# Mutating a minibinder against a bacterial lipocalin-like protein

The target is a bacterial protein containing a lipocalin-like domain, and the sequence here may represent just one domain of it. The site spans several strands and neighboring loops, mixing hydrophobic, polar and acidic side chains.

Target sequence: MKKKMLAATLLMGLLAACGGNSASIVGSWVEPVPGLEGQVQGIKMEEGGVASSVNMATLVYESWKQEGTKLILTGKSIGNGQTIEFVDTMDIKRLTADSLVLDNQGMEIRYAKQK

Starting minibinder, 65 residues: MEELLAETPDGIEFFVRDGKLYIRDGDDVYEINTDNVPDADPDDPKSYLPYLTHVARQIRKQKNQ

A model of the two together, with the target as the first chain:
Amino acid sequence: MKKKMLAATLLMGLLAACGGNSASIVGSWVEPVPGLEGQVQGIKMEEGGVASSVNMATLVYESWKQEGTKLILTGKSIGNGQTIEFVDTMDIKRLTADSLVLDNQGMEIRYAKQK
Amino acid sequence: MEELLAETPDGIEFFVRDGKLYIRDGDDVYEINTDNVPDADPDDPKSYLPYLTHVARQIRKQKNQ
């Protein structure tokens, strides 16, 4: 038994203040596809760490994990004659109820939450 | 001979030349391998645009290293 803090109820009570200041990354996050008016692409992140892709057959997300300001994404990249498994760690620059901005080593991607 | 398909907000251009797909970033031009690209239609070059945006980001990430 450790104390500590391990019950979901404990964490909800302990971190009620935490929940009040953090937007959830769960949801479908999309951006426009350049050159295809009206089309979007992006990432769907589900409770429990499952990820999937929105309108992207070549970048197939499989899982996500949020660690502080980092988002760790795993999946498969299909193209260039290959299928390659990847692990990408991105910085979360902004996360609100309707906006997610990620930075991947100097390259920013700005998503809006899809309803 | 060169047909522009799209330009990203970051100034990267996607184009077709002589039946092949390319990405141009400033002075750098990359011929893109279209083998094993799911859901893309070789008769419709714009069907590759989601894939091309992914590749362009990988190129820029590598340049930022």

All structures and effects described here are computational predictions, and none has been confirmed by experiment. Each design mutates the binder and is compared with the baseline, the best design up to that point.

## 1. A6G and L21F

Together, A6G and L21F are predicted to destabilize the complex. In the binder's first strand, A6 rests against target P34, whereas glycine only grazes P34 and G35. Position 21, in the third strand, has no lasting target contact either way. Binder F14 and K46 gain contacts, but the pair is dropped, and neither mutation can be blamed individually.

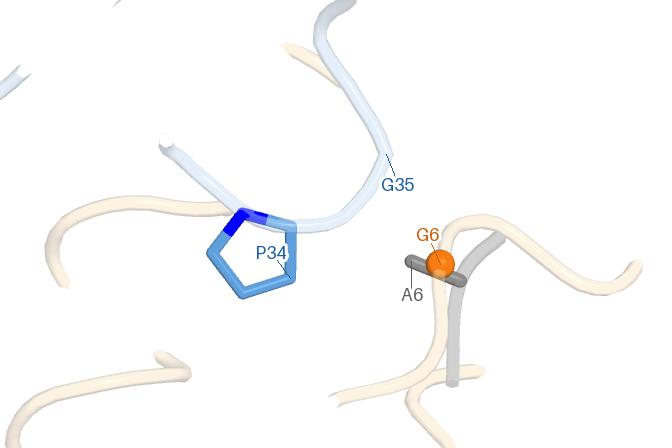
A6G near target P34 and G35, with the old side chain in gray, the new one in orange and target residues in blue. The close-ups each come from a single predicted structure, whose polar contacts are dashed; the description keeps to bonds found in a majority of the models.

## 2. M1D

Computed binding goes up with M1D. Neither residue at the binder's N-terminus holds a target contact, and binder K46 loses its packing on target L36, so the contacts do not explain the gain. M1D enters the baseline.

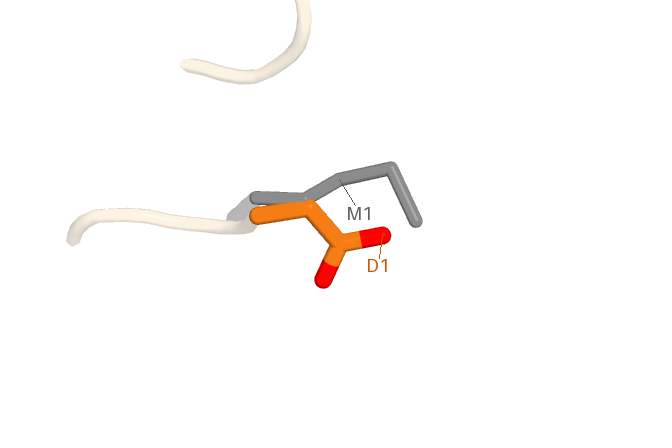
M1D, with no target residue close enough to draw.

## 3. Y51W

Y51W is predicted to bind much worse. On the binder's helix, Y51 lies against target T58 and G79 and hydrogen-bonds to the N80 backbone. Tryptophan retains only T58, suggesting that its larger ring fits poorly and offers nothing to replace the lost bond. Tyrosine stays.

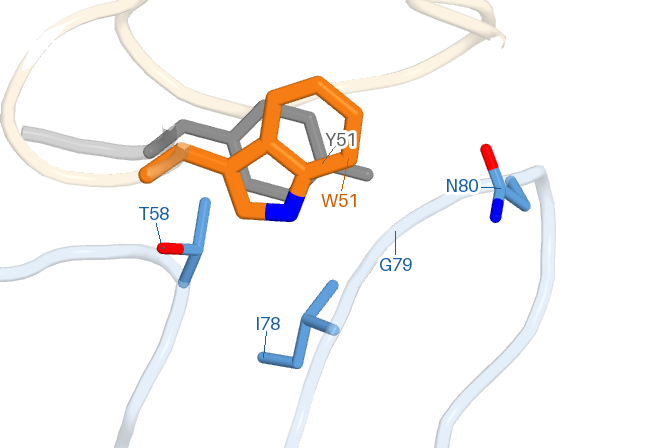
Y51W with target T58, I78, G79 and N80.

## 4. N36D

N36D is predicted to be neutral. Asparagine in this binder loop has no persistent partner, while aspartate touches target G81. That contact apparently adds little, and the baseline stands.

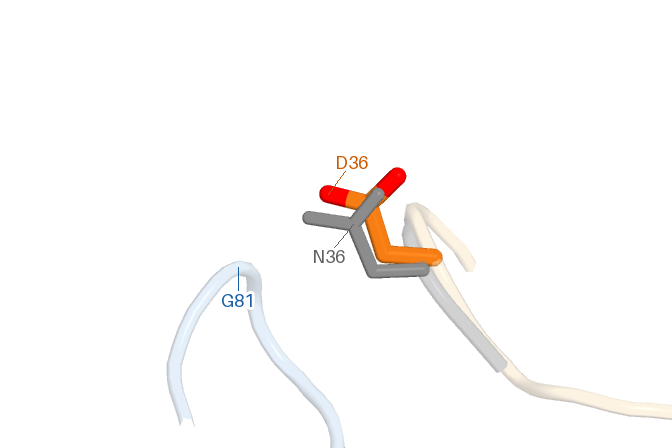
N36D beside target G81.

## 5. Y51L

The predicted effect of Y51L is strongly negative. Leucine hardly reaches target T58 and gives up tyrosine's contacts with G79 and N80, as might be expected of a shorter side chain with no polar group. Binder P38 and H54 also lose contacts, although T53 gains a hydrogen bond to target Q41. The mutation is discarded.

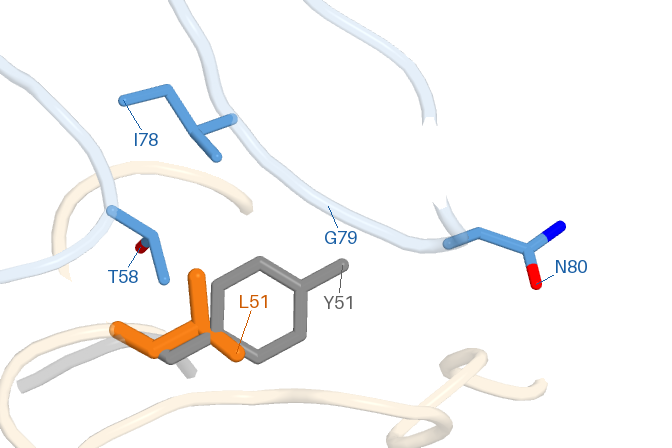
Y51L with target T58, I78, G79 and N80.

## 6. K61S

With K61S, computed binding is essentially unchanged. Late in the binder's helix, K61 forms a salt bridge with target D88 and leans on Q105. Serine instead hydrogen-bonds to Q105, while binder H54 gains a bond to target T58. These may offset the missing salt bridge, but lysine is retained.

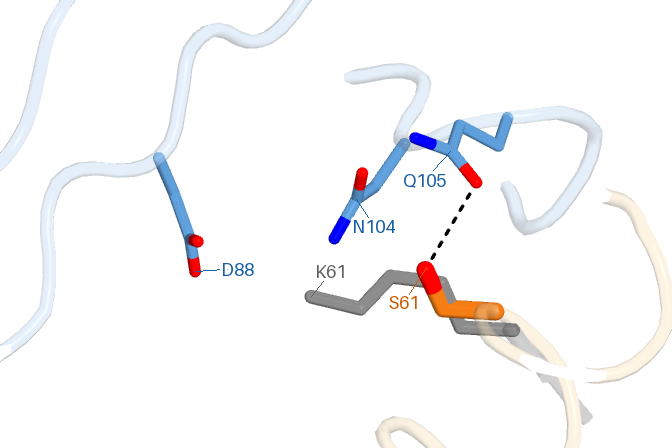
K61S with target D88, N104 and Q105.

## 7. Y51D

Y51D is predicted to stabilize the complex. Aspartate gives up target G79 and N80 and settles against the M56–T58 loop, hydrogen-bonding to the A57 and T58 backbone and the T58 side chain. A carboxylate is well suited to accepting bonds from backbone amides and hydroxyls, which may explain why it compensates for losing tyrosine when tryptophan and leucine do not.

Binder T53 and H54 also gain hydrogen bonds to target Q41 and T58, respectively, while binder N33 and P38 shed some packing. Y51D joins the baseline.

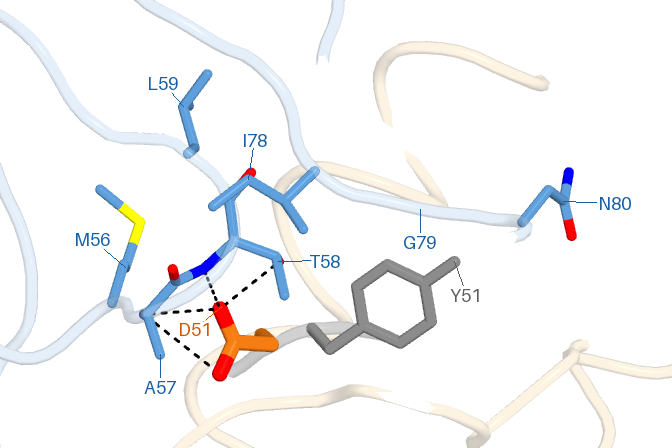
Y51D with target M56–L59 and I78–N80.

## 8. N36D

On the updated baseline, N36D again has a neutral predicted effect. Binder N36 only brushes target I78 and G81, whereas aspartate meets G79 and hydrogen-bonds to the N80 and G81 backbone. The cost of stripping water from a charged group may cancel the benefit. The baseline is unchanged.

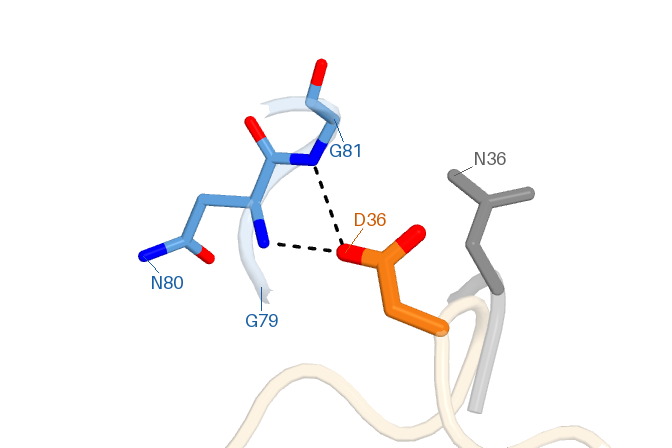
N36D with target G79, N80 and G81.

## 9. E3I

E3I leaves computed binding about level. This position in the binder's first strand stays off the interface as either glutamate or isoleucine, and the mutation is not kept.

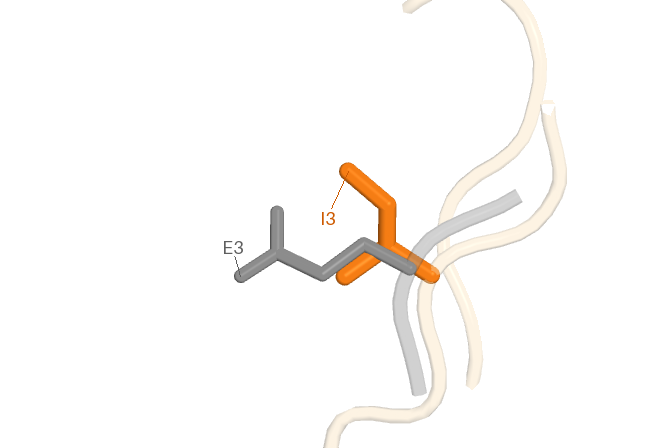
E3I, with no target residue within drawing range.

## 10. I12V and N36D

Combining I12V with N36D is predicted to be beneficial. Position 12, in the binder's second strand, has no sustained target contact before or after. Binder D36 again bonds to the backbone of target N80 and G81, and now packs against N80 as well as G79.

N36D alone is neutral on this baseline, so the smaller valine may help indirectly, perhaps by altering how the binder settles. Without a design carrying I12V alone, its own effect cannot be separated from the pair's. Both are carried forward.

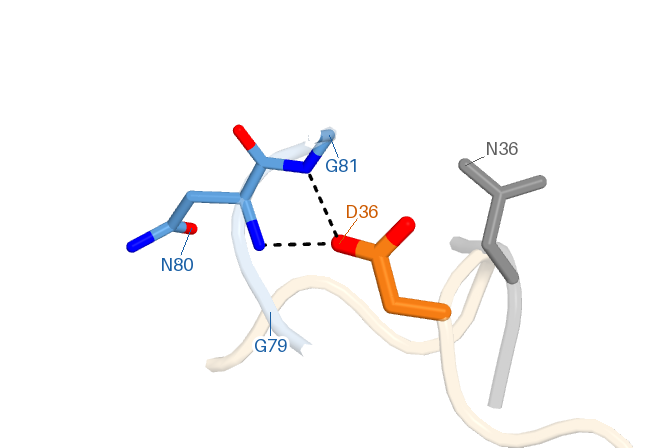
N36D with target G79, N80 and G81.

## 11. V55K

V55K is predicted to bind about as well as the baseline. Valine on the binder's helix stays clear of the target, but the longer lysine reaches target T58 and bonds to the I78 backbone. Binder V37 loses its own contact with T58, so the exchange may simply be even. Valine remains.

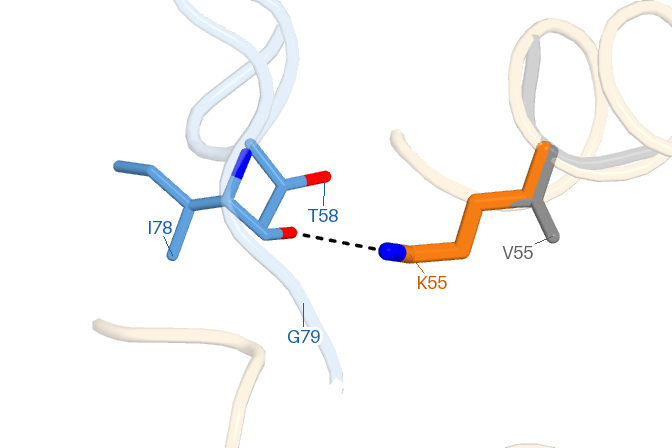
V55K with target T58, I78 and G79.

## 12. L21V

The predicted effect of L21V is neutral. Neither side chain engages the target from the binder's third strand. Binder D36 and V37 lose packing on target N80 and T58 at no evident cost, and the baseline holds.

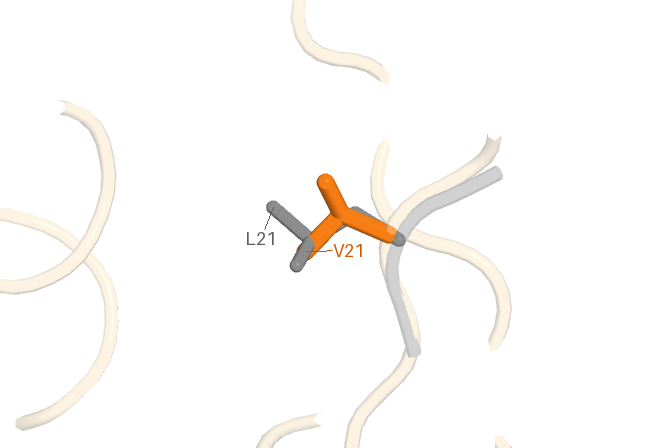
L21V, with no target residue near enough to show.

## 13. T53Q

Computed binding goes down sharply with T53Q. Glutamine preserves threonine's hydrogen bond to target Q41 and adds contact with P34. However, neighboring binder H54 loses its packing on target M56 and T58 and its bond to T58. The longer side chain may push the helix out of position, and it is not adopted.

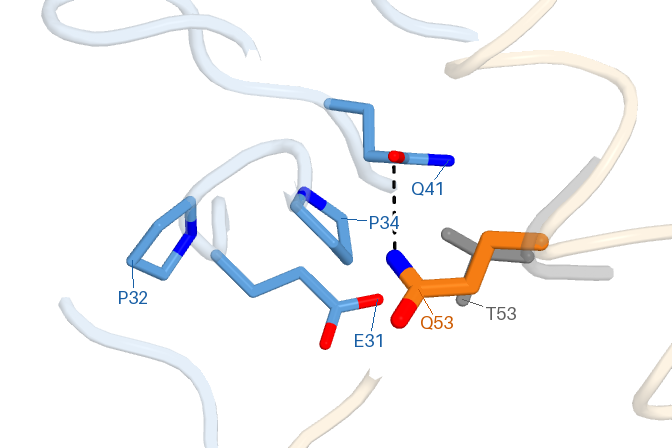
T53Q with target E31, P32, P34 and Q41.

## 14. R57K

R57K is predicted to be strongly deleterious. From the binder's helix, R57 forms a salt bridge with target E31 and lies across M107 and I109. Lysine keeps E31 and M107 but misses I109, and binder T53 trades its bond to target Q41 for packing. Charge alone seems insufficient, and arginine's broad, flat guanidinium group probably covers this surface better. Arginine stays.

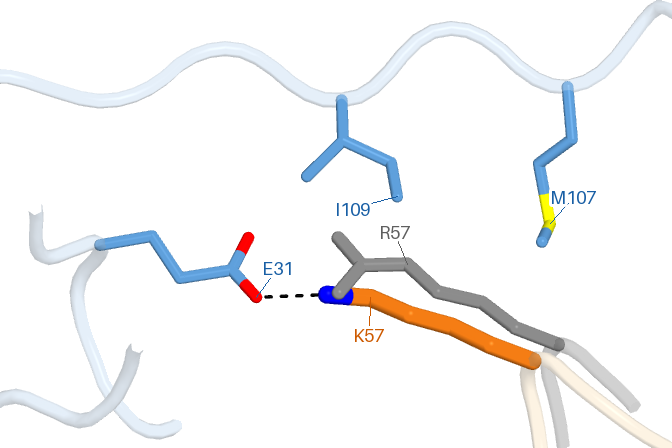
R57K with target E31, M107 and I109.

## 15. L21V and V55K

Paired, L21V and V55K are predicted to be neutral, as each is alone. Binder V21 remains away from the target, while K55 hydrogen-bonds to target T58 and the I78 backbone. Binder D36 loses packing on target N80, and neither mutation is kept.

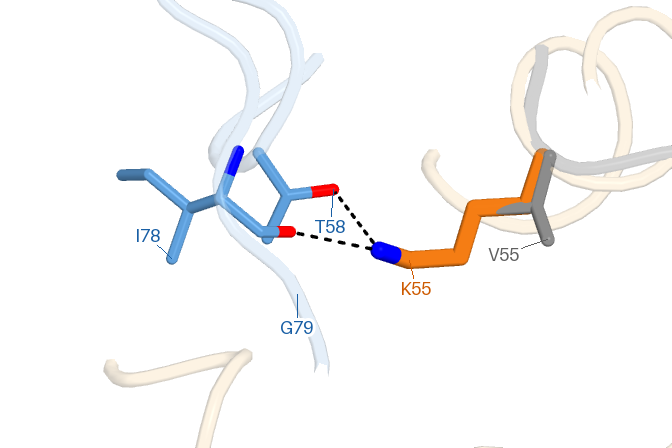
V55K with target T58, I78 and G79.

## 16. R57E

R57E is predicted to destabilize the complex severely. Glutamate still touches target M107 but loses both I109 and the E31 salt bridge, and it probably repels E31. Binder H54 also switches its hydrogen bond from target T58 to S77. The mutation is dropped.

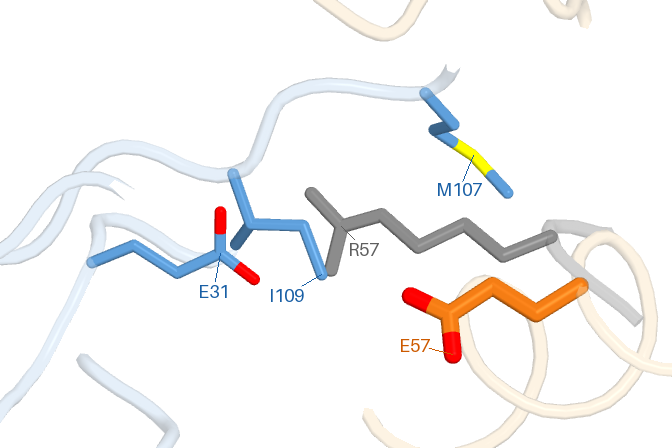
R57E with target E31, M107 and I109.

## 17. E3I

Repeated on the current baseline, E3I is again predicted to be neutral. Binder position 3 still has no regular partner on the target, and glutamate is retained.

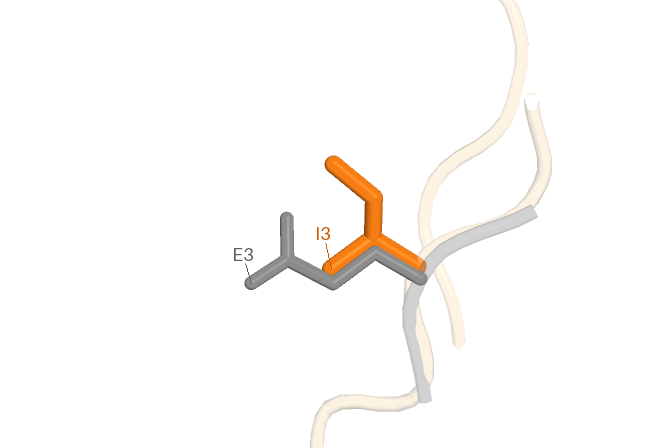
E3I, with no target residue close enough to appear.

## 18. K61D

K61D is predicted to bind worse. Binder K61 pairs with target D88 and packs against N104 and Q105, while aspartate merely skims Q105 and M107. Because serine is tolerated on an earlier baseline, a negative charge near D88 may matter more than the lost salt bridge. Lysine stays.

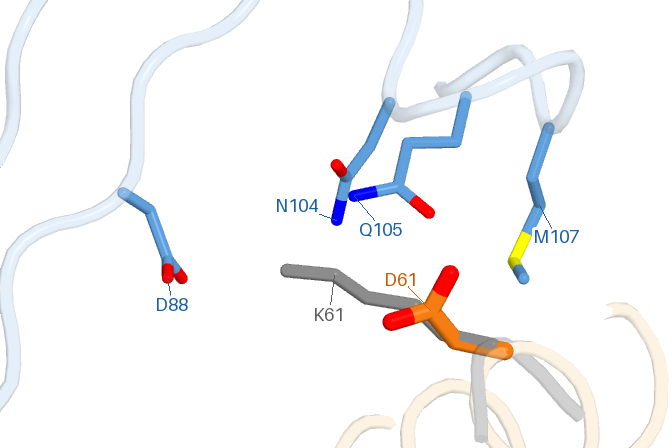
K61D with target D88, N104, Q105 and M107.

## The resulting binder

Design 10 is the best overall, carrying M1D, I12V, N36D and Y51D. It is predicted to bind much better than the starting minibinder, and its interface is modelled with confidence.

Final sequence: DEELLAETPDGVEFFVRDGKLYIRDGDDVYEINTDDVPDADPDDPKSYLPDLTHVARQIRKQKNQ

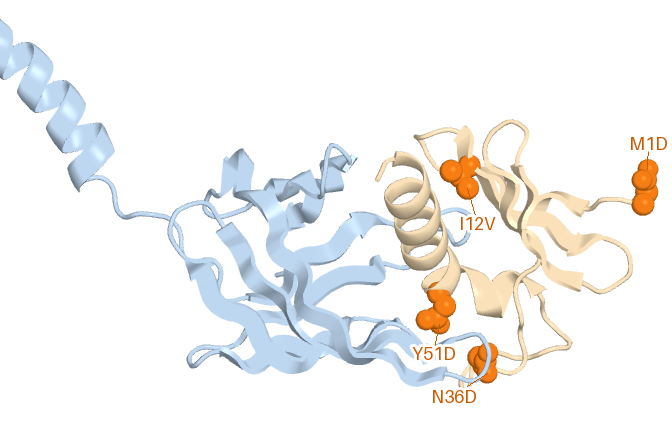
The final complex, with the target in pale blue, the binder in pale orange and side chains that differ from the start as orange spheres.

## What this target wants from a binder

The predictions favor an interface carried by the binder's helix. Position 51 does best with aspartate, whose compact carboxylate bonds to the target's A57–T58 loop. Position 57 favors arginine, which combines a salt bridge to target E31 with coverage of M107 and I109. Position 53 favors the short, polar threonine facing target Q41, apparently leaving binder H54 room to sit against target M56, T58 and L59. Position 61 accepts lysine or serine near target D88 and Q105.

Around this core, binder L49 and P50 provide nonpolar packing on the target's V33–L36 loop, though neither is varied here. Binder D36 bonds to the target's N80–G81 backbone, with a predicted gain only alongside I12V, and the benefit of M1D remains unexplained.

The predictions disfavor tryptophan or leucine at binder position 51, glutamine at 53, lysine at 57, and acidic residues at 57 or 61, which face the target's own carboxylates. Added contacts alone, such as those of V55K, need not raise computed binding.